User: What chemical problem does this site on the phosphocarrier protein HPr from Christensenella pose for a nanobody?

Target sequence: MICKTMKIKNNVGLHARPVSVIAAEAQKYCSEISLKHGCDAVSAKSSVKLLSLCVGAGHTVELICDGPDEKIAMEQLTKVFEHINEEN

Starting nanobody: EVQLVESGGGLVQPGGSLRLSCAASGRTSSIQLMGWFRQAPGKGRELVASIYIDEPIEYYPDSVEGRFTISRDNAKRMVYLQMNSLRAEDTAVYYCAAWRPGYRGGEADYWGQGTQVTVSS

Predicted starting complex, target first:
Amino acid sequence: MICKTMKIKNNVGLHARPVSVIAAEAQKYCSEISLKHGCDAVSAKSSVKLLSLCVGAGHTVELICDGPDEKIAMEQLTKVFEHINEEN
Amino acid sequence: EVQLVESGGGLVQPGGSLRLSCAASGRTSSIQLMGWFRQAPGKGRELVASIYIDEPIEYYPDSVEGRFTISRDNAKRMVYLQMNSLRAEDTAVYYCAAWRPGYRGGEADYWGQGTQVTVSS
């Protein structure tokens, strides 16, 4: 299991477009992948569940990868979050 | 379905080596990743190696890194675990496992029956 804390720096938070990109990437891996915001944790493989976390601009989330490919999953998903943070 | 059959287990002295084999049959085209778990008596199953079928990406936990090597022969539908510098704590039943890509993830979709590895003087 690998956990990493990330700050959402884009102007609008995790709305429909970012969550679709996150879910599409997460679905490539055999690991269980979760995103945690506050007391709530959901599968990062579901854009609907990601939207339900209501992550806003400047909020902090925890990415959790647990499984046989957790290392590459964490590496690639970290890049996805970096790209989201580079967009306004 | 997919069937996994392990072989190559046995009794070996500390410091010795063994090579485990896993033969996959059935609808293997859906398999993305294969790996090895071990289970010592009274303990849970522990992942010891995994490998992607179509990419040269391998994973090892710290407990076996540098001692165990996973490899594959896709033409024969085989996955191997080379175990070197074996220790008494490596004594366990070793299971082959396979994963499909999927919505939930985490647990393996297919399991073999296991092969016993015993490291003893």
């Amino acid at each position: 299991m690998i956990c990493k804390t990330m700050k959402i720096k884009n102007n609008v938070g995790l709305h429909a477009r970012p969550v679709s990109v996150i879910a599409a990437e997460a679905q490539k891996y055999c690991s269980e992948i979760s995103l945690k915001h506050g007391c709530d944790a959901v599968s990062a493989k579901s854009s609907v569940k990601l939207l339900s976390l209501c992550v806003g601009a400047g909020h902090t989330v925890e990415l959790i990868c647990d499984g046989p490919d957790e290392k590459i999953a964490m590496e690639q998903l970290t890049k996805v979050f970096e790209h989201i943070n580079e967009e306004n | 379905e997919v069937q996994l059959v392990e072989s190559g287990g046995g009794l070996v002295q500390p410091g010795g080596s063994l090579r485990l084999s896993c033969a996959a049959s059935g609808r293997t085209s859906s398999i993305q990743l294969m790996g090895w778990f071990r289970q010592a008596p009274g303990k849970g199953r522990e992942l010891v190696a995994s490998i992607y079928i179509d990419e040269p990406i391998e994973y090892y936990p710290d407990s076996v890194e540098g001692r165990f090597t996973i490899s594959r022969d896709n033409a024969k539908r085989m996955v191997y675990l080379q175990m070197n510098s074996l220790r008494a704590e490596d004594t366990a039943v070793y299971y082959c496992a396979a994963w499909r890509p999927g919505y939930r993830g985490g647990e393996a979709d297919y399991w073999g029956q296991g092969t016993q590895v015993t490291v003893s003087s």

Model: The site offers little hydrophobic surface. The target's Cys30 and Pro68 lie in loops among charged residues such as Lys45, Asp69, Glu70 and Lys71, so a binder must replace the water around polar groups with suitable partners. All structures and outcomes here are computer predictions, not measurements. Numbering is sequential along each chain.

User: The first step puts proline in place of Arg100 and asparagine in place of Gly106, in the binder's CDR3. What is your verdict?

Model: Very unfavourable; predicted binding drops sharply. Arg100 only grazes target Cys30, while Gly106 hydrogen-bonds to it, backbone to backbone. The variant has no reliable placement. Restricting the loop's shape may be the trouble, but either mutation could be responsible.

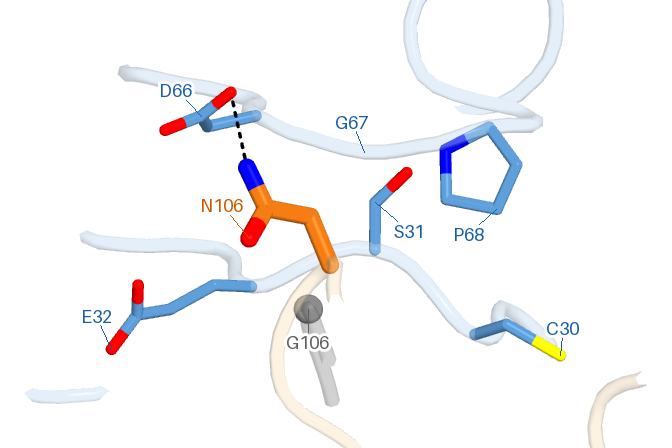
Asparagine in place of Gly106 near target Cys30, Ser31 and Asp66, with the old side chain gray, the new one orange and target residues blue. Each close-up shows one of several predicted models, with close polar atoms joined by dashes; only those that persist from model to model count as bonds in the text.

User: Do proline in place of Leu33, arginine in place of Tyr52 and asparagine in place of Tyr103 weaken or strengthen the association?

Model: They weaken it greatly in the prediction. Originally Leu33 rests on target Pro68, Tyr52 hydrogen-bonds to target Asp69, and Tyr103 lies against target Lys45 and Ser46. With all three CDRs altered, no convincing complex forms, and the causes cannot be separated.

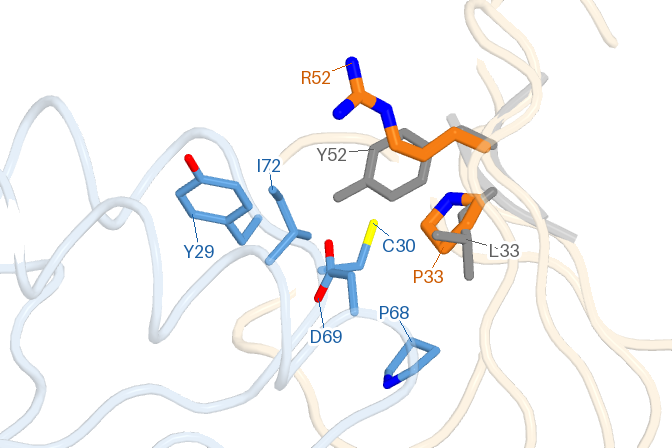
Arginine in place of Tyr52 and proline in place of Leu33, overlaid on the earlier pose near target Pro68 and Asp69.

User: Do arginine in place of Ser50, leucine in place of Tyr59 and histidine in place of Gly105 compromise recognition?

Model: Yes, predicted recognition suffers badly. In CDR2, Ser50 hydrogen-bonds to the target's Pro68 backbone and Tyr59 to its Glu70, while Gly105 in CDR3 skims the surface. The variant's position is uncertain; crowding and lost hydrogen bonds are both plausible. The starting design remains the running best.

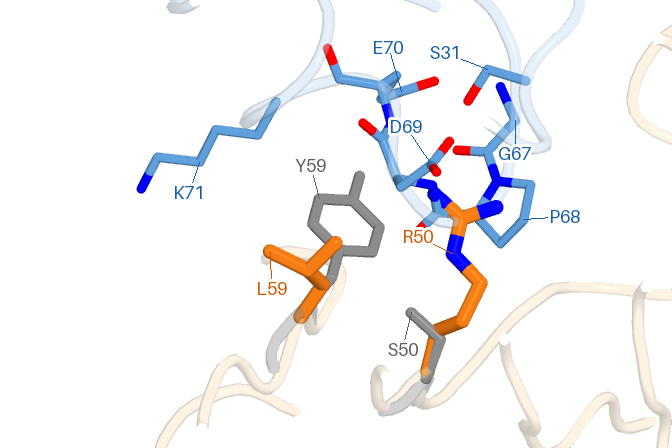
Leucine in place of Tyr59 and arginine in place of Ser50, overlaid on the earlier pose near target Pro68, Glu70 and Lys71.

User: Sort glutamate in place of Tyr59: stronger binder, weaker binder or no change?

Model: A stronger binder, as modelled. Tyrosine bonds to target Glu70 and leans on Lys71. Glutamate packs against target Asp69 and Lys71 and hydrogen-bonds to the backbone of Glu70, Lys71 and Ile72. These begin a helix, whose exposed NH groups probably suit a carboxylate. The binder's Tyr60 backbone also gains a bond to target Lys71. This becomes the running best.

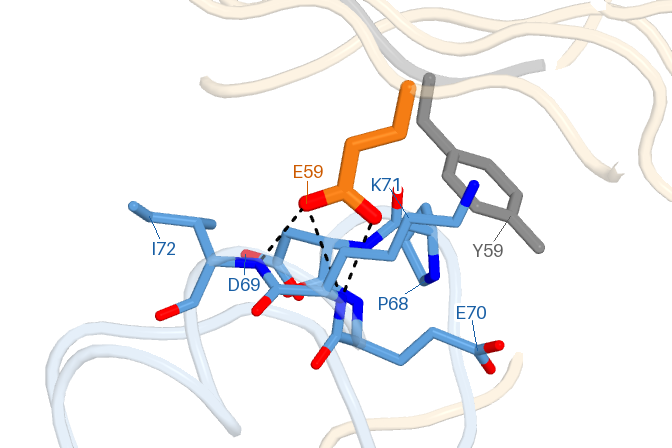
Glutamate in place of Tyr59 beside target Glu70, Lys71 and Ile72.

User: How would you judge valine in place of Glu59?

Model: Strongly unfavourable; expected binding falls steeply. Valine's side chain cannot accept the helix's hydrogen bonds, which likely explains why no dependable pose emerges.

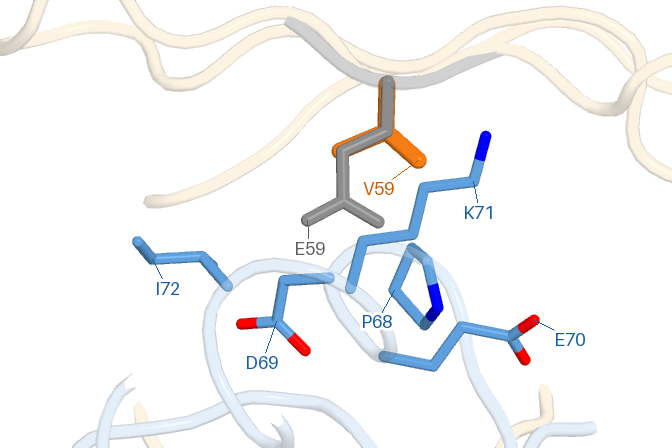
Valine in place of Glu59, overlaid on the earlier pose near target Glu70, Lys71 and Ile72.

User: In CDR1, do lysine in place of Gln32 and isoleucine in place of Leu33 loosen or tighten the association?

Model: They are predicted to tighten it. Like glutamine, lysine bonds to the target's Lys28 backbone and touches its Cys30. Like leucine, isoleucine covers target Cys30, Pro68 and Asp69. These unchanged contacts do not explain the gain, and neither mutation can claim it alone. Both join the running best.

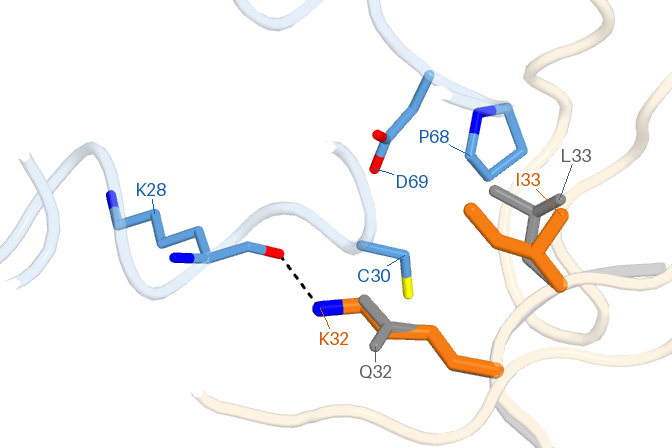
Isoleucine in place of Leu33 and lysine in place of Gln32 beside target Lys28, Cys30 and Pro68.

User: Is recognition compromised by threonine in place of Arg104 and serine in place of Gly105?

Model: No, computed recognition is about the same. Both old residues touch the target only lightly. Thr104 adds a hydrogen bond to the target's Cys30 backbone, and Ser105 brushes its Glu32, but the binder's Gly102 and Gly106 lose their backbone bonds to target Lys45 and Cys30. The changes may cancel, and the pair is not kept.

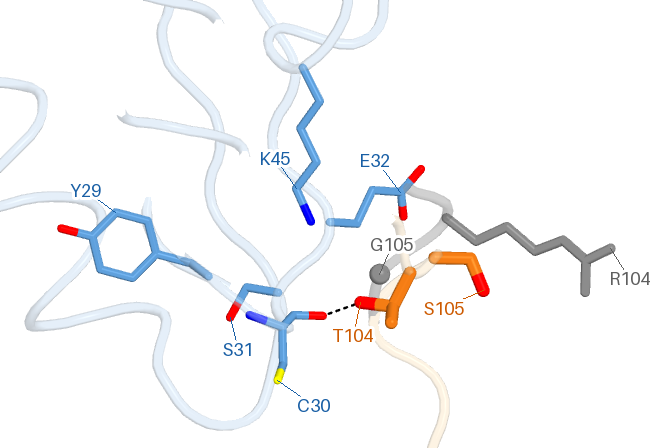
Threonine in place of Arg104 and serine in place of Gly105 near target Cys30, Glu32 and Lys45.

User: Which bin takes glycine in place of Tyr103, threonine in place of Arg104 and serine in place of Gly105 together?

Model: Stronger binder, by prediction. Tyrosine's packing on target Lys45 and Ser46 gives way to a bond from the Gly103 backbone to Lys45. Thr104 and Ser105 make only glancing contact, and the Gly102 and Gly106 bonds again disappear. Only Gly103 distinguishes this from the previous step, so it makes the difference in this setting, perhaps by letting the loop bend toward the lysine. All three enter the running best.

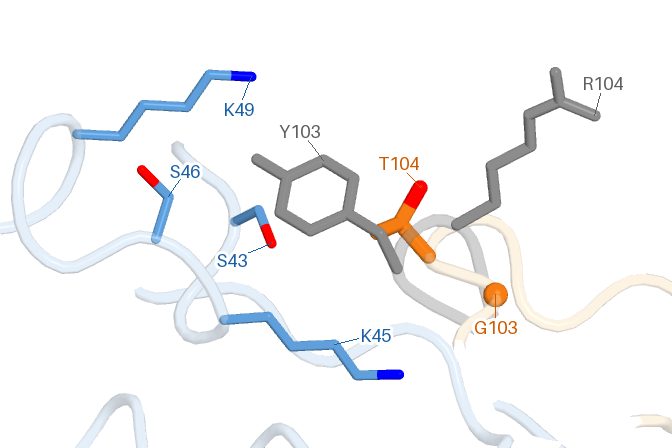
Glycine in place of Tyr103 and threonine in place of Arg104 near target Lys45 and Ser46.

User: What is the verdict on glycine in place of Ser105 with serine in place of Gly106?

Model: Unfavourable; modelled binding goes down. Position 105 goes from brushing target Glu32 to skimming a wider patch, and Ser106 settles against target Asp66, which glycine only grazed. The contacts offer no clear cause, though the loop may need glycine's flexibility at 106.

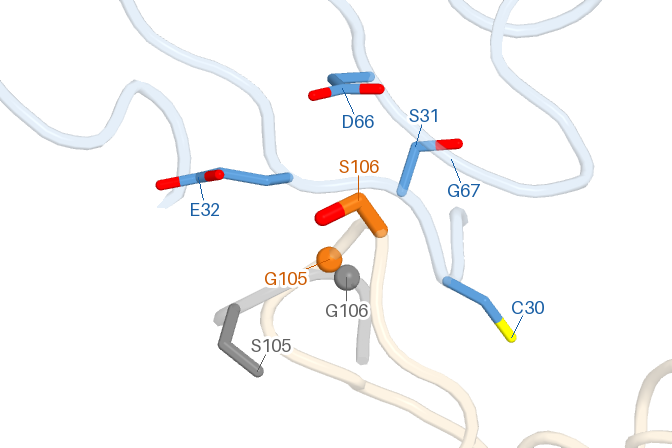
Serine in place of Gly106 and glycine in place of Ser105 near target Cys30, Glu32 and Asp66.

User: Is the association weaker or stronger with leucine in place of Glu59, tyrosine in place of Arg100 and tyrosine in place of Ser105?

Model: Far weaker in the prediction, with no trustworthy pose. Leucine cannot make glutamate's bonds to the target helix, and aromatic rings replace two residues that hardly touched the target. Either kind of change could contribute.

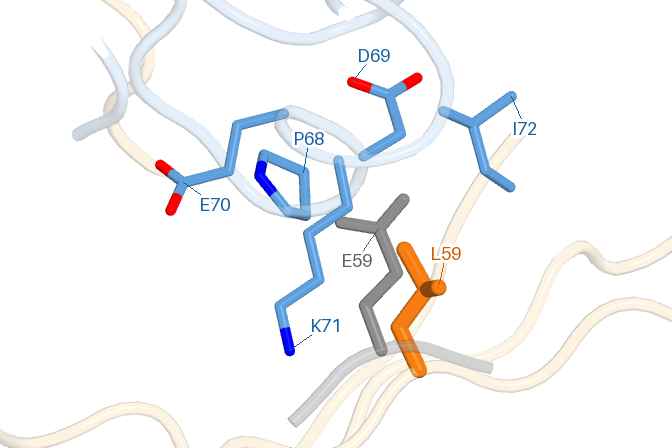
Leucine in place of Glu59 beside target Glu70, Lys71 and Ile72.

User: Does methionine in place of Glu59 impair recognition?

Model: Yes, predicted recognition declines. Methionine lies against target Pro68, Asp69 and Ile72, and the binder's Asp62 gains a salt bridge to target Lys71. Apparently neither repays the lost hydrogen bonds to the helix backbone.

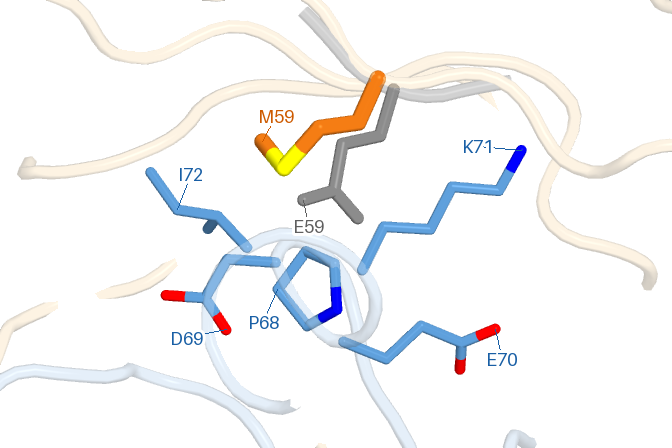
Methionine in place of Glu59 beside target Pro68, Asp69 and Ile72.

User: Where does valine in place of Trp99 fall: stronger, weaker or unchanged?

Model: Much weaker, as computed. This CDR3 tryptophan spans target Cys30 and Pro68, and the variant finds no convincing position. Valine is probably too small to cover that nonpolar patch.

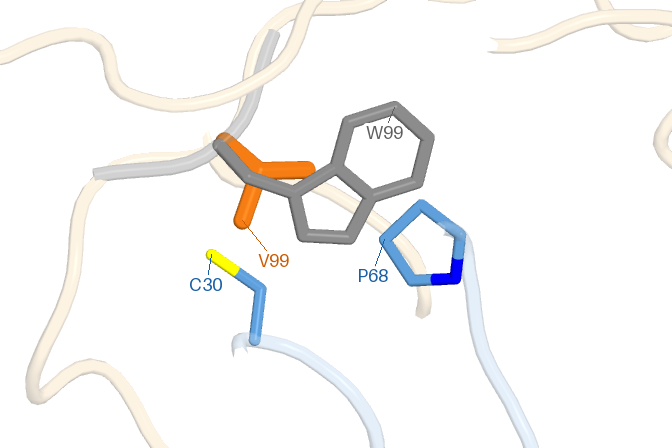
Valine in place of Trp99, overlaid on the earlier pose near target Cys30 and Pro68.

User: How do you rate isoleucine in place of Tyr52, lysine in place of Arg100 and serine in place of Gly103?

Model: Very unfavourable; predicted binding falls a long way. Ile52 loses tyrosine's hydrogen bond and packing with target Asp69, while Lys100 stays as peripheral as arginine. Ser103 moves onto target Cys30, the binder's Thr104 takes over the bond to target Lys45, and Gly106 regains its bond to Cys30. Both the loss at Asp69 and the loop rearrangement are suspects.

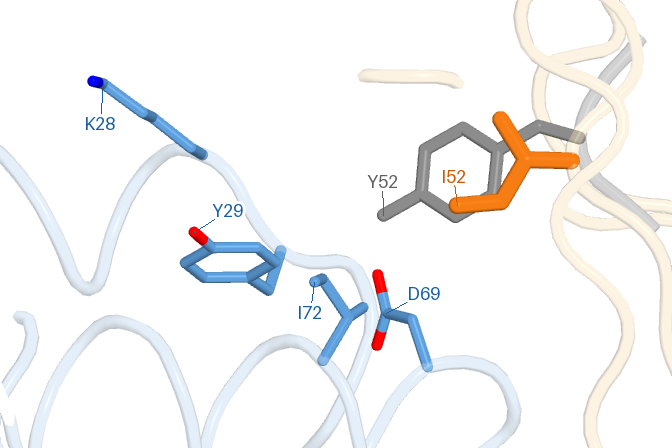
Isoleucine in place of Tyr52 near target Asp69 and Ile72.

User: Does phenylalanine in place of Trp99 weaken or strengthen the association?

Model: It is expected to weaken it, though less than valine does. Phenylalanine still meets target Cys30 and Pro68. The order of tryptophan, phenylalanine and then valine suggests that a broader surface covers them better.

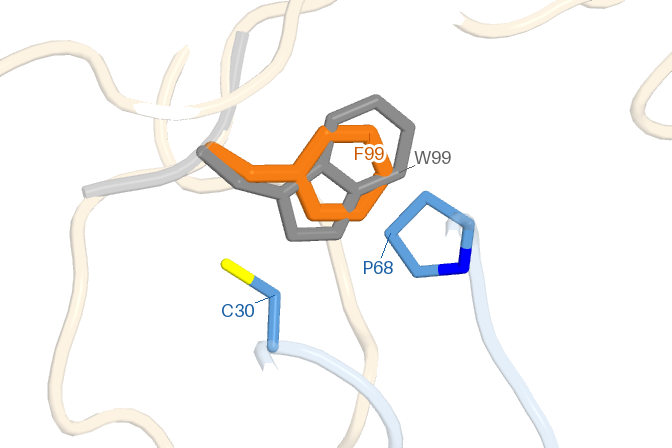
Phenylalanine in place of Trp99 beside target Cys30 and Pro68.

User: With the running best's present CDR1 and CDR3, does valine in place of Glu59 compromise recognition?

Model: Yes, severely in the model. This time valine has a pose, against target Lys71 and Ile72, and the binder's Asp62 forms a salt bridge to Lys71. As with methionine, the bonds to the helix backbone are missing, the likely cost.

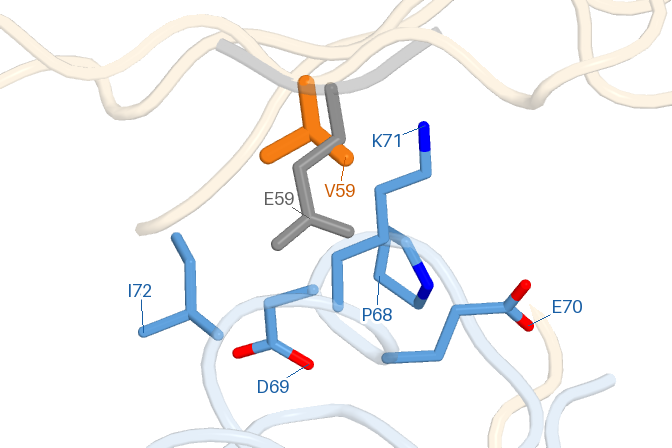
Valine in place of Glu59 beside target Lys71 and Ile72.

User: How would you sort threonine in place of Ile33, threonine in place of Glu59 and aspartate in place of Gly103?

Model: As a much weaker predicted binder, without a reliable pose. Threonine offers less nonpolar surface for target Pro68 at 33 and lacks glutamate's reach and charge at 59. Aspartate may restrict the backbone that meets target Lys45. Their separate effects are unknown.

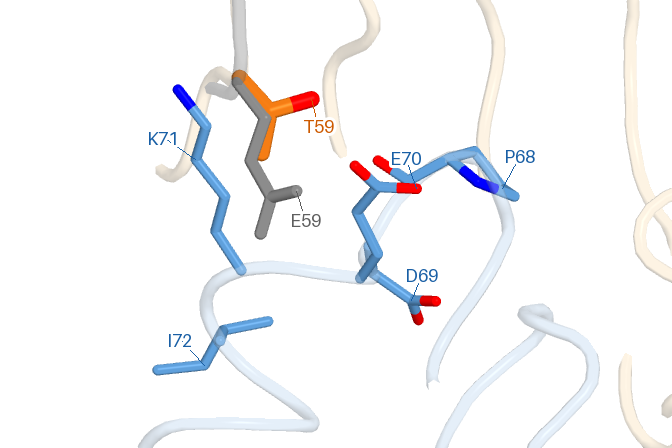
Threonine in place of Glu59, overlaid on the earlier pose near target Glu70, Lys71 and Ile72.

User: What verdict do you give leucine in place of Ile33 with phenylalanine in place of Gly103?

Model: Strongly unfavourable; computed binding drops steeply. Leucine keeps isoleucine's contacts with target Cys30, Pro68 and Asp69. Phe103 gives up the bond to target Lys45 and lies against target Gln27 instead. That shift looks the likelier cause, though neither mutation is isolated.

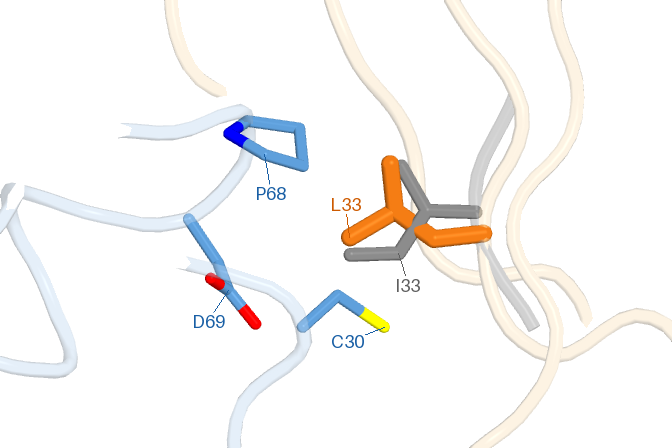
Leucine in place of Ile33 beside target Cys30, Pro68 and Asp69.

User: Which design is best overall?

Model: The one from the eighth step, carrying Lys32, Ile33, Glu59, Gly103, Thr104 and Ser105. It is predicted to bind far better than the start, with a confidently modelled interface.

Final nanobody: EVQLVESGGGLVQPGGSLRLSCAASGRTSSIKIMGWFRQAPGKGRELVASIYIDEPIEEYPDSVEGRFTISRDNAKRMVYLQMNSLRAEDTAVYYCAAWRPGGTSGEADYWGQGTQVTVSS

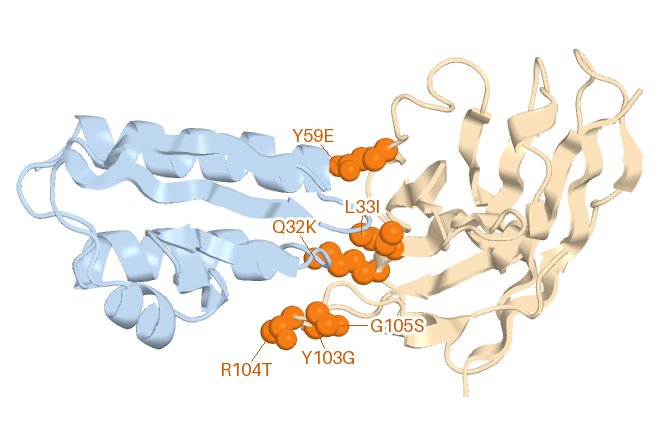
The whole final complex, with the target pale blue, the binder pale orange and the side chains that differ from the start as orange spheres.

User: What does this target want from a binder?

Model: The predictions favour glutamate at binder position 59, bonding to the backbone where the target's Glu70 to Ile72 begin a helix, and tryptophan at 99, covering target Cys30 and Pro68. Ile33 and framework Leu47 add nonpolar contact at Pro68. Around them, Ser50, Tyr52 and Lys32 hydrogen-bond to target Pro68, Asp69 and Lys28 respectively, although none is varied alone. In CDR3, glycine at 103, alongside Thr104 and Ser105, is favoured for a backbone bond to target Lys45.

The predictions argue most clearly against aliphatic side chains at 59 and smaller ones at 99. Replacing Tyr52, Gly103 or Gly106 also looks risky, though that evidence comes only from combined mutations.